# A nanobody against HypC

The target was the hydrogenase expression/formation protein HypC from Methanosarcinaceae: MCIAIPGKISKIIDENKAEVDFGGVFRDVNLDLLGGASEINVGDHVLVHVGYAISVITEEEARLTAEAFEELLAANEEFDREIEDLKTESREVGA

The starting design was this nanobody: QVQLQESGGGLVQPGGSLRLSCAASGTISDSFLMGWYRQAPGKERELVASIFRGDIAAYAESVEGRFTISRDNVKNTLYLQMNSLKPEDTAMYYCRDFNSRSWGQGTQVTVSS

The predicted pose of the binder on its target:
């Protein structure tokens, strides 16, 4: 299952599209899964998956979800570093 | 105020499986963000899986494809199914409710030949 990323509606472009702020990175997001723009306001928080807003969430939920996403990224960076260390160690032994 | 209690840890051989449970007290809605963390000796606690509103899950790369997070909304219980266990999975495992910022006491998982 893929990660859904929290963002904040910065601009409503039309009935099916909004600009979403992902911590300073702005991307257009499709609103069709929420039923369009009629129930959404600038400043609302949404979860975004594969370019679609899939849920309106509270500010606190967005903050907590972003925190969890950042913690997963940190775990992944540490895992990648450990794998690279093993490759280097193996290469040295094999030489 | 939510209280969390983990169970299901133990000693298992590499390639084995365990299912961890986290029983939650108090009322927890289906819109709940929860997760499993682990802490190996000498390392910082790290998030390994999270689940938003009971059906949107995310995993750390180190466990993806081997671990499955799930929730039983009737029992108010969070699960972590751990398959194909490796020695590197040895750690104290903690459940967390992100909304209340509550932690469980932890359950030890030891993977050793």

Residues are numbered sequentially along each chain, not by an antibody scheme. Every structure and binding outcome here was predicted, and none was measured.

The site combined a helical stretch of the target, from Glu60 to Glu82, with its N-terminal loop and a patch around Leu47, His49, Ile54 and Ile57. The nanobody's framework and CDR3 lay along the helix, while CDR2 reached the loop and the patch. Each variant was made from the running best and compared with it.

## The helix face and the N-terminal loop

We began with serine 50 to isoleucine, in the binder's CDR2, where the serine only grazed the target's Leu72. Predicted affinity increased, and the variant became the running best. The isoleucine rested against the target's Ala68, Phe69 and Leu72, and the binder's Phe52 gained Thr65 and Phe69. A greasy side chain probably suited this nonpolar face better than a small hydroxyl.

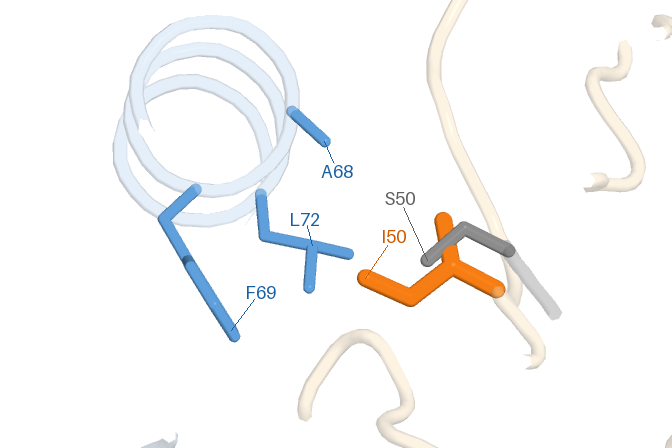
Serine 50 to isoleucine beside Ala68, Phe69 and Leu72, with the old side chain gray, the new one orange and target residues blue. Only one of the repeated predictions is pictured each time, with dashes for its possible hydrogen bonds; only those that persist from model to model count as bonds in the text.

In CDR1 came leucine 33 to methionine, replacing a side chain that lay against the target's Leu64. This variant ranked worse. Methionine reached the target's Thr65 and Ala68 as well, but the binder's Arg101 lost a salt bridge to Glu67. Touching more residues did not help, perhaps because a flexible chain costs more to hold still.

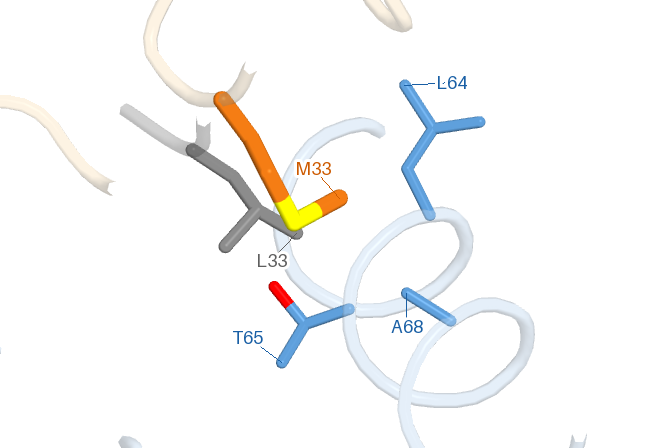
Leucine 33 to methionine, with the target's Leu64, Thr65 and Ala68.

Back in CDR2, phenylalanine 52 to tryptophan enlarged a ring that met the target's Leu47, Thr65 and Phe69. The ranking hardly moved, so phenylalanine stayed. Tryptophan kept those partners, reached Ala4 and hydrogen-bonded to Thr65. Apparently there was room for it, but the smaller ring already did the job.

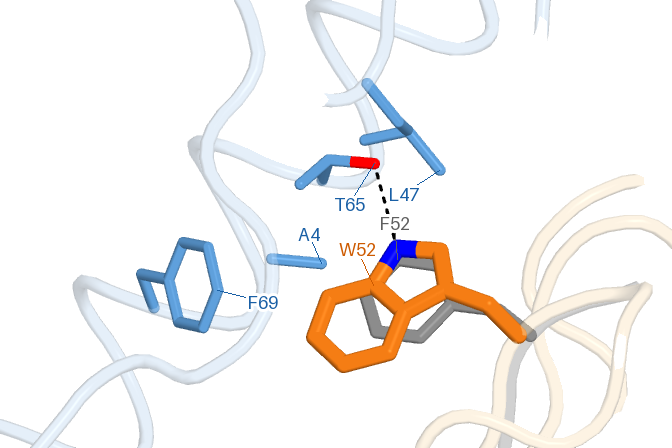
Phenylalanine 52 to tryptophan, with the target's Ala4, Leu47, Thr65 and Phe69.

Alanine 58 to aspartate put a charge on a CDR2 residue that had only brushed the target's Phe69 and Leu72. The variant was predicted to bind more tightly, and the edit was carried forward. Aspartate nestled against the target's first three residues and Leu72, hydrogen-bonding to the backbone of Cys2 and Ile3. Exposed backbone NH groups are good partners for a carboxylate, which likely explained the gain.

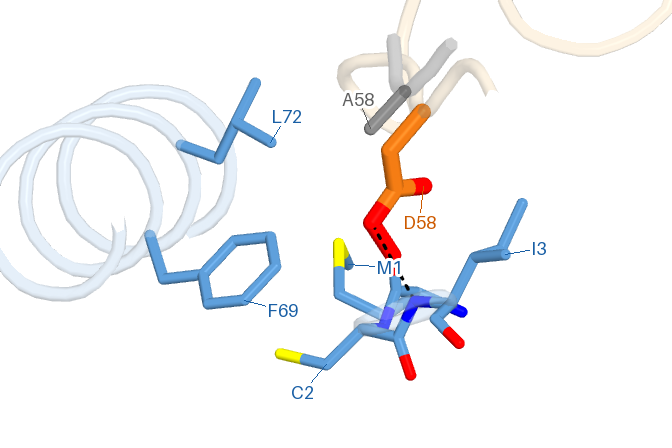
Alanine 58 to aspartate, with the target's Met1, Cys2, Ile3, Phe69 and Leu72.

Phenylalanine 52 to serine removed the binder's ring from among the target's Ala4, Leu47, Thr65 and Phe69. Predicted affinity decreased. Serine managed only a faint touch on Ala4, and the binder's Ile50 lost Phe69. Together with the tryptophan result, this suggested that the position needed nonpolar bulk.

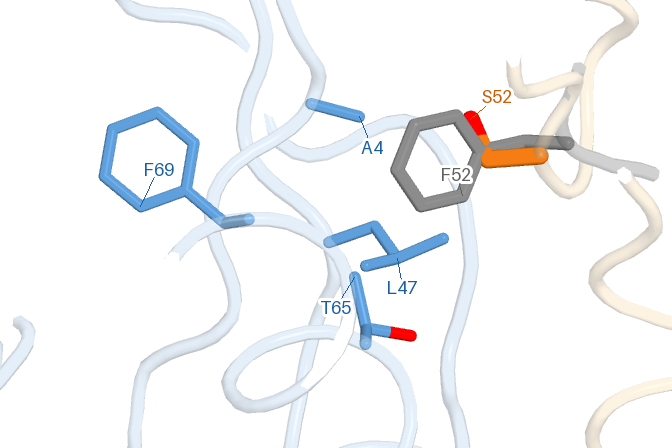
Phenylalanine 52 to serine, with the target's Ala4, Leu47, Thr65 and Phe69.

## CDR1, CDR2 and the strand patch

Two CDR2 edits came together, aspartate 55 to glycine and isoleucine 56 to leucine. The aspartate had no lasting target contact, while the isoleucine touched the target's Ile3, His49 and Ile54. The pair ranked better, and both entered the running best. Glycine also stayed clear of the target, leucine kept Ile3 and His49, and the binder's Asp58 traded Met1 for Phe69. The loop may have settled more comfortably, but neither edit could be credited alone.

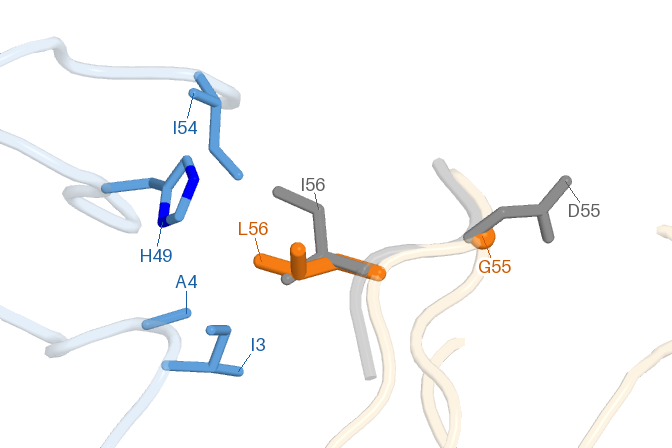
Isoleucine 56 to leucine and aspartate 55 to glycine, with the target's Ile3, Ala4, His49 and Ile54.

Phenylalanine 32 to leucine altered a CDR1 residue lying against the target's Leu47, Ile57 and Glu61. This design was predicted to bind far more weakly. Leucine held Ile57 and Glu61 but no longer reached Leu47. The ring's length and flat face were probably needed to span the patch.

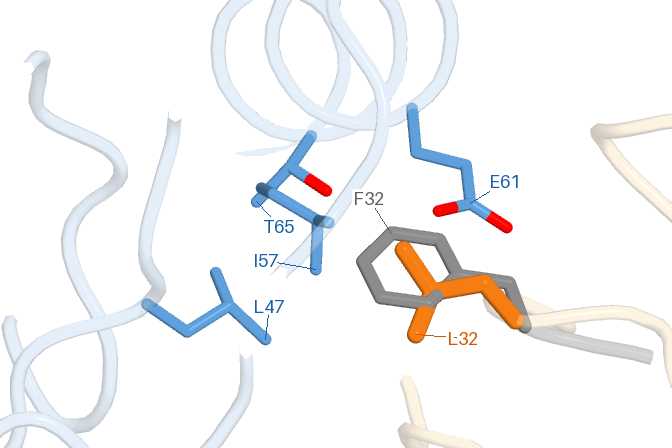
Phenylalanine 32 to leucine, with the target's Leu47, Ile57, Glu61 and Thr65.

The next variant combined leucine 56 to glutamate with aspartate 58 to glycine. The leucine had touched the target's Ile3 and His49, and the aspartate had bonded to the Ile3 backbone and leaned on Phe69 and Leu72. It ranked worse. Glutamate shifted to the target's Ile54, and glycine merely skimmed Leu72. Both positions had let go of Ile3, and either could have been responsible.

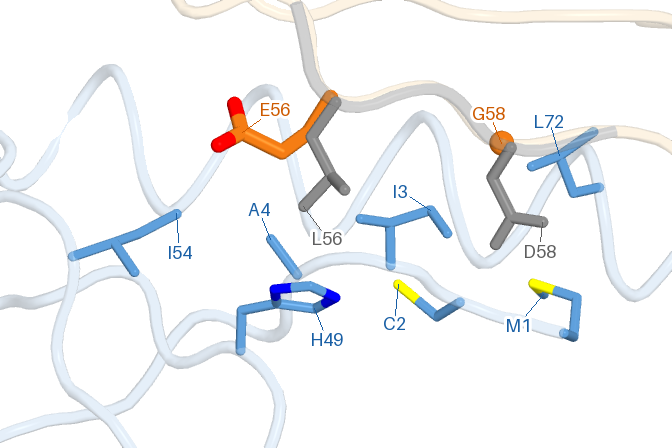
Aspartate 58 to glycine and leucine 56 to glutamate, with the target's Met1 to Ala4, His49, Ile54 and Leu72.

Arginine 53 to glutamine was paired with aspartate 58 to valine. These binder residues had supplied a salt bridge to the target's Glu61 and the hydrogen bond to its Ile3 backbone. Predicted affinity decreased sharply. Glutamine found no stable partner, valine kept the nonpolar contacts without the bond, and the binder's Leu56 lost Ile3. Losing both polar anchors was the likely cause, though their shares were unknown.

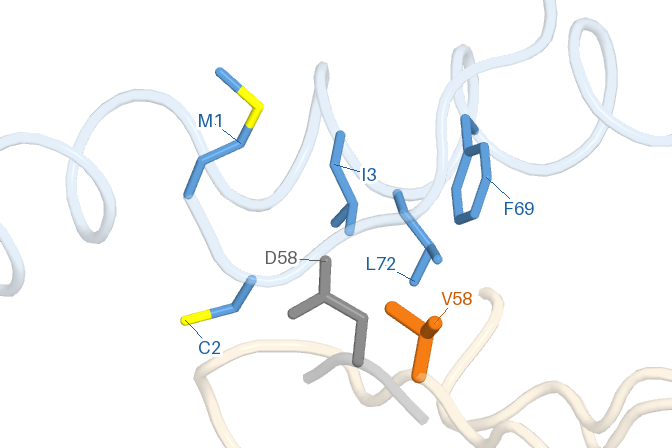
Aspartate 58 to valine, with the target's Met1, Cys2, Ile3, Phe69 and Leu72.

## The rim and the helix

Alanine 57 to aspartate changed a CDR2 residue in only glancing contact with the target's Ile3. The variant ranked about level and was not kept. Aspartate was just as peripheral, which probably explained the tolerance. Elsewhere, the binder's Arg96 formed a salt bridge with the target's Glu71, to no evident benefit.

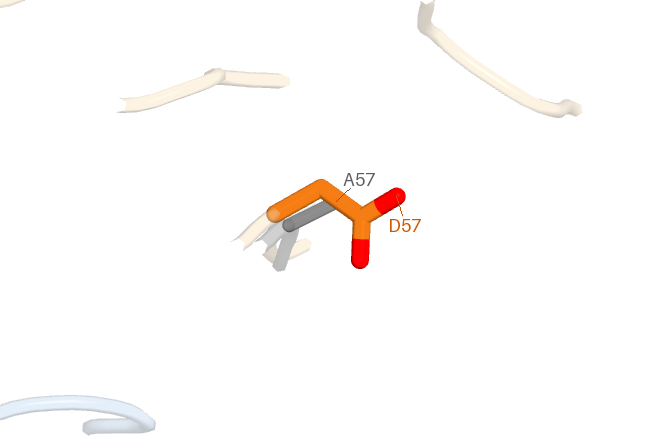
Alanine 57 to aspartate, with no target residue near enough to draw.

In CDR3, arginine 101 to isoleucine replaced a residue that paired with the target's Glu60 but sat near the like-charged Arg63. Predicted affinity was essentially unchanged, and arginine remained. Isoleucine made no persistent contact, while the binder's Arg96 again bridged to Glu71. The arginine's attraction and repulsion may have roughly cancelled.

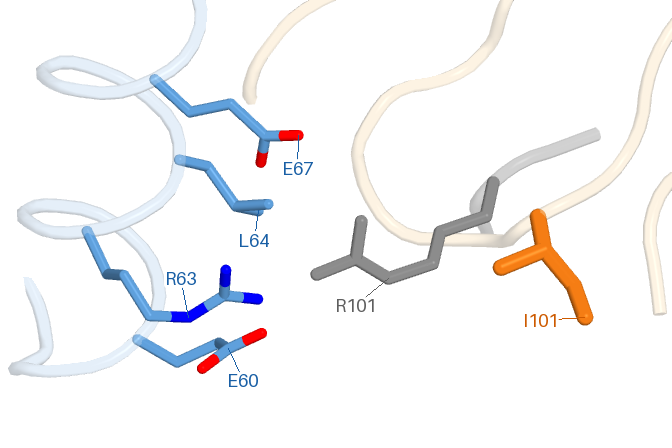
Arginine 101 to isoleucine, with the target's Glu60, Arg63, Leu64 and Glu67.

With tyrosine 59 to arginine we were at the end of CDR2, where the tyrosine just brushed the target's Leu72. The ranking held steady, and so did the running best. Arginine brushed Leu72 equally lightly, suggesting that this side chain contributed little.

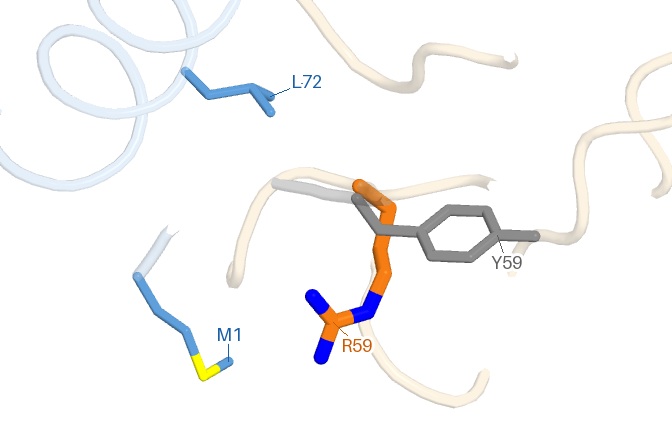
Tyrosine 59 to arginine, with the target's Met1 and Leu72.

Isoleucine 50 to leucine came with arginine 101 to asparagine. The isoleucine had sat on the target's Ala68, Phe69 and Leu72, and the arginine between Glu60 and Arg63. The variant was predicted to bind about as tightly, and neither edit was adopted. Leucine touched the same residues more lightly, asparagine disengaged, and the binder's Arg96 bridged to Glu67 and Glu71. Either both edits were mild or their effects offset each other.

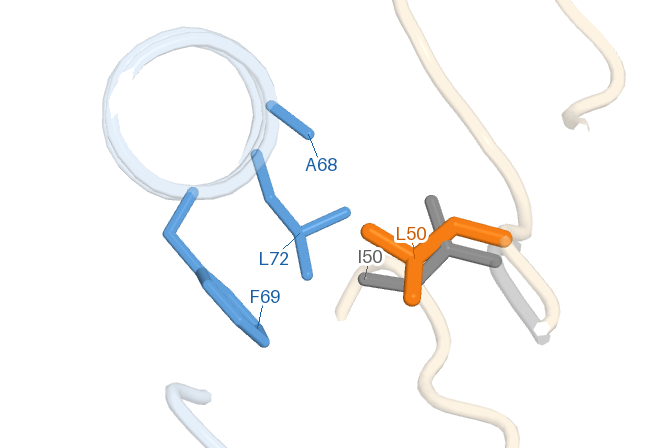
Isoleucine 50 to leucine, with the target's Ala68, Phe69 and Leu72.

## CDR2 and CDR3 across the site

Arginine 53 to serine, together with aspartate 58 to valine, revisited the binder residues bonded to the target's Glu61 and Ile3 backbone. This pair ranked far worse. Serine had no regular contact, valine lay against the target's Met1, Phe69 and Leu72, and the binder's Leu56 again lost Ile3. Nonpolar contact seemed a poor substitute for the two polar links, though the shared valine left the role of position 53 unresolved.

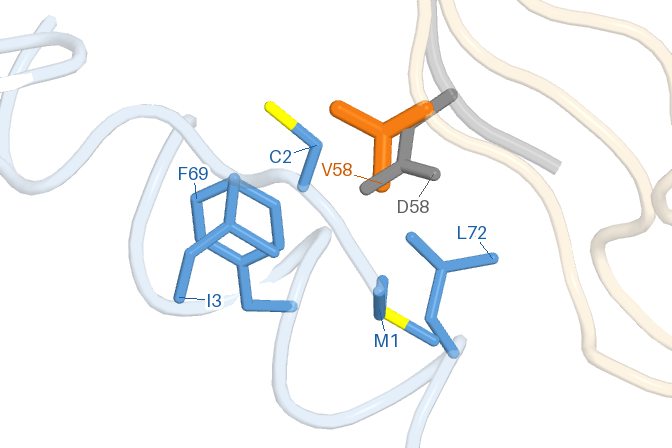
Aspartate 58 to valine, with the target's Met1 to Ile3, Phe69 and Leu72.

Leucine 56 to tryptophan was combined with asparagine 99 to leucine in CDR3. The old leucine touched the target's Ile3 and His49, and the asparagine only skirted its Glu61 and Leu64. There was a large decrease in predicted affinity. Tryptophan exchanged Ile3 for Ile54, the new leucine met Glu60 and Leu64, and the binder's Phe52 lost Ala4. The big ring may have pushed CDR2 off the target's N-terminal loop, or the new leucine may have sat badly beside a charge.

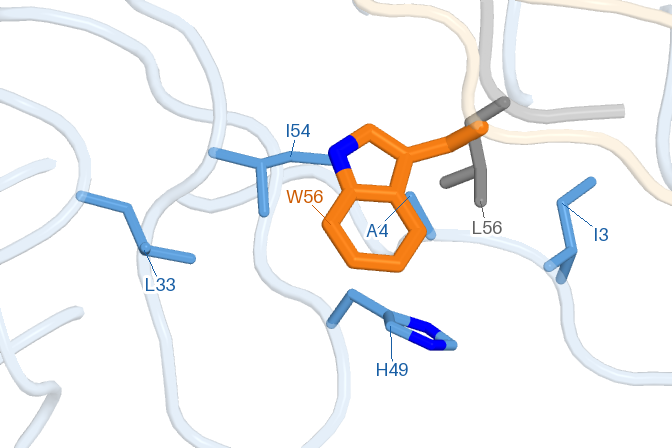
Leucine 56 to tryptophan, with the target's Ile3, Ala4, Leu33, His49 and Ile54.

Arginine 101 to tyrosine placed a ring at the binder position next to the target's Glu60 and Arg63. It made no real difference to the ranking and was left behind. Tyrosine hydrogen-bonded to Arg63, and the binder's Arg96 bridged to Glu67 and Glu71. Position 101 looked permissive, perhaps partly because Arg96 compensated.

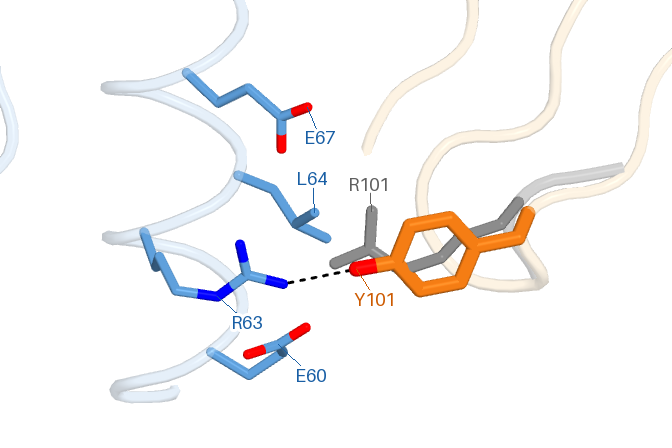
Arginine 101 to tyrosine, with the target's Glu60, Arg63, Leu64 and Glu67.

Nearby, phenylalanine 98 to histidine changed a CDR3 ring resting on the target's Ala68. Predicted affinity stayed much the same, and phenylalanine was retained. Histidine only grazed Leu64 and Ala68, while the binder's Arg101 gained a salt bridge to Glu67. The lost packing was probably minor, or balanced by that bridge.

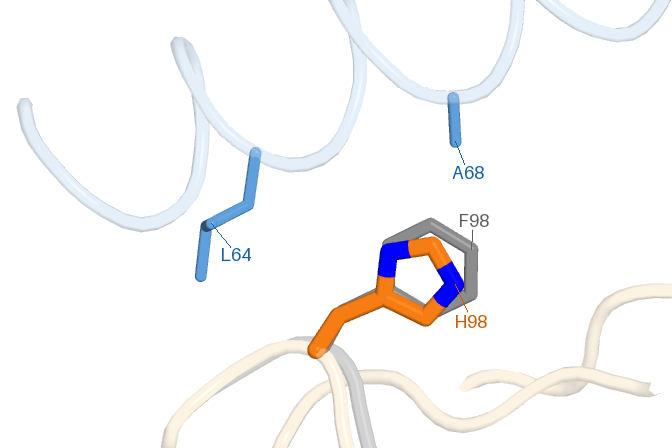
Phenylalanine 98 to histidine, with the target's Leu64 and Ala68.

Phenylalanine 52 to asparagine was joined by leucine 56 to phenylalanine. The old ring had met the target's Ala4, Leu47, Thr65 and Phe69, and the leucine its Ile3 and His49. The design was predicted to bind more weakly. Asparagine kept only a slight touch on Leu47, the new ring lay on Ala4, His49 and Ile54, and the binder's Asp58 lost Phe69. The vacancy at 52 recalled the serine variant, but this pair could not apportion the loss.

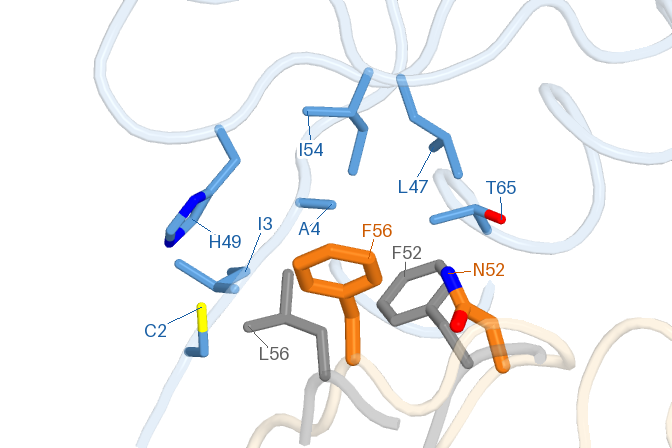
Leucine 56 to phenylalanine and phenylalanine 52 to asparagine, with the target's Cys2 to Ala4, Leu47, His49, Ile54 and Thr65.

Leucine 56 to phenylalanine was also made alone, again replacing the binder's contact with the target's Ile3 and His49. It ranked worse than the running best. The ring once more took Ala4, His49 and Ile54. The binder's Glu64 gained a hydrogen bond to the Met1 backbone, but its Phe52 lost Ala4 and its Asp58 lost Ile3, hydrogen bond included. Extra bulk here seemed to dislodge the neighbours.

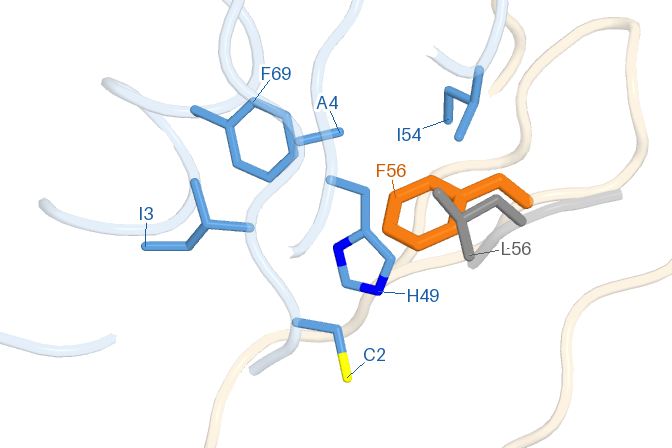
Leucine 56 to phenylalanine, with the target's Cys2 to Ala4, His49, Ile54 and Phe69.

## What the target wants

The best design overall carried serine 50 to isoleucine, aspartate 55 to glycine, isoleucine 56 to leucine and alanine 58 to aspartate. It ranked far better than the start, and its predicted interface was moderately confident.

Its sequence was: QVQLQESGGGLVQPGGSLRLSCAASGTISDSFLMGWYRQAPGKERELVAIIFRGGLADYAESVEGRFTISRDNVKNTLYLQMNSLKPEDTAMYYCRDFNSRSWGQGTQVTVSS

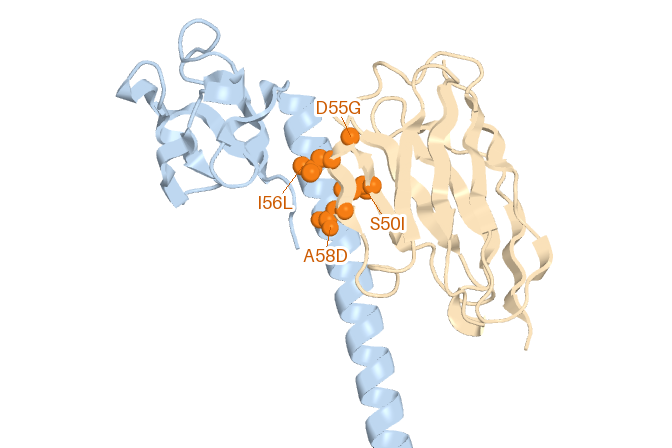
The whole final complex, with the target pale blue, the binder pale orange and side chains that differ from the start as orange spheres.

The predictions favored a nonpolar core with polar anchors beside it. On the binder, that meant phenylalanine at 32 across the target's Leu47 and Ile57, an aromatic ring at 52 against Leu47, Thr65 and Phe69, and a branched hydrophobic residue at 50 on the helix. They also favored aspartate at 58 for the target's N-terminal backbone, and leucine at 56 alongside glycine at 55. The binder's Arg53, facing the target's Glu61, looked worth keeping, although it was never changed alone. The framework contacts along the helix went untested.

Binder positions 57, 59, 98 and 101 accepted the substitutions tried, without gain. The predictions argued against shrinking 32 or 52, methionine at 33, a large ring at 56, and giving up the polar links at 53 and 58 together.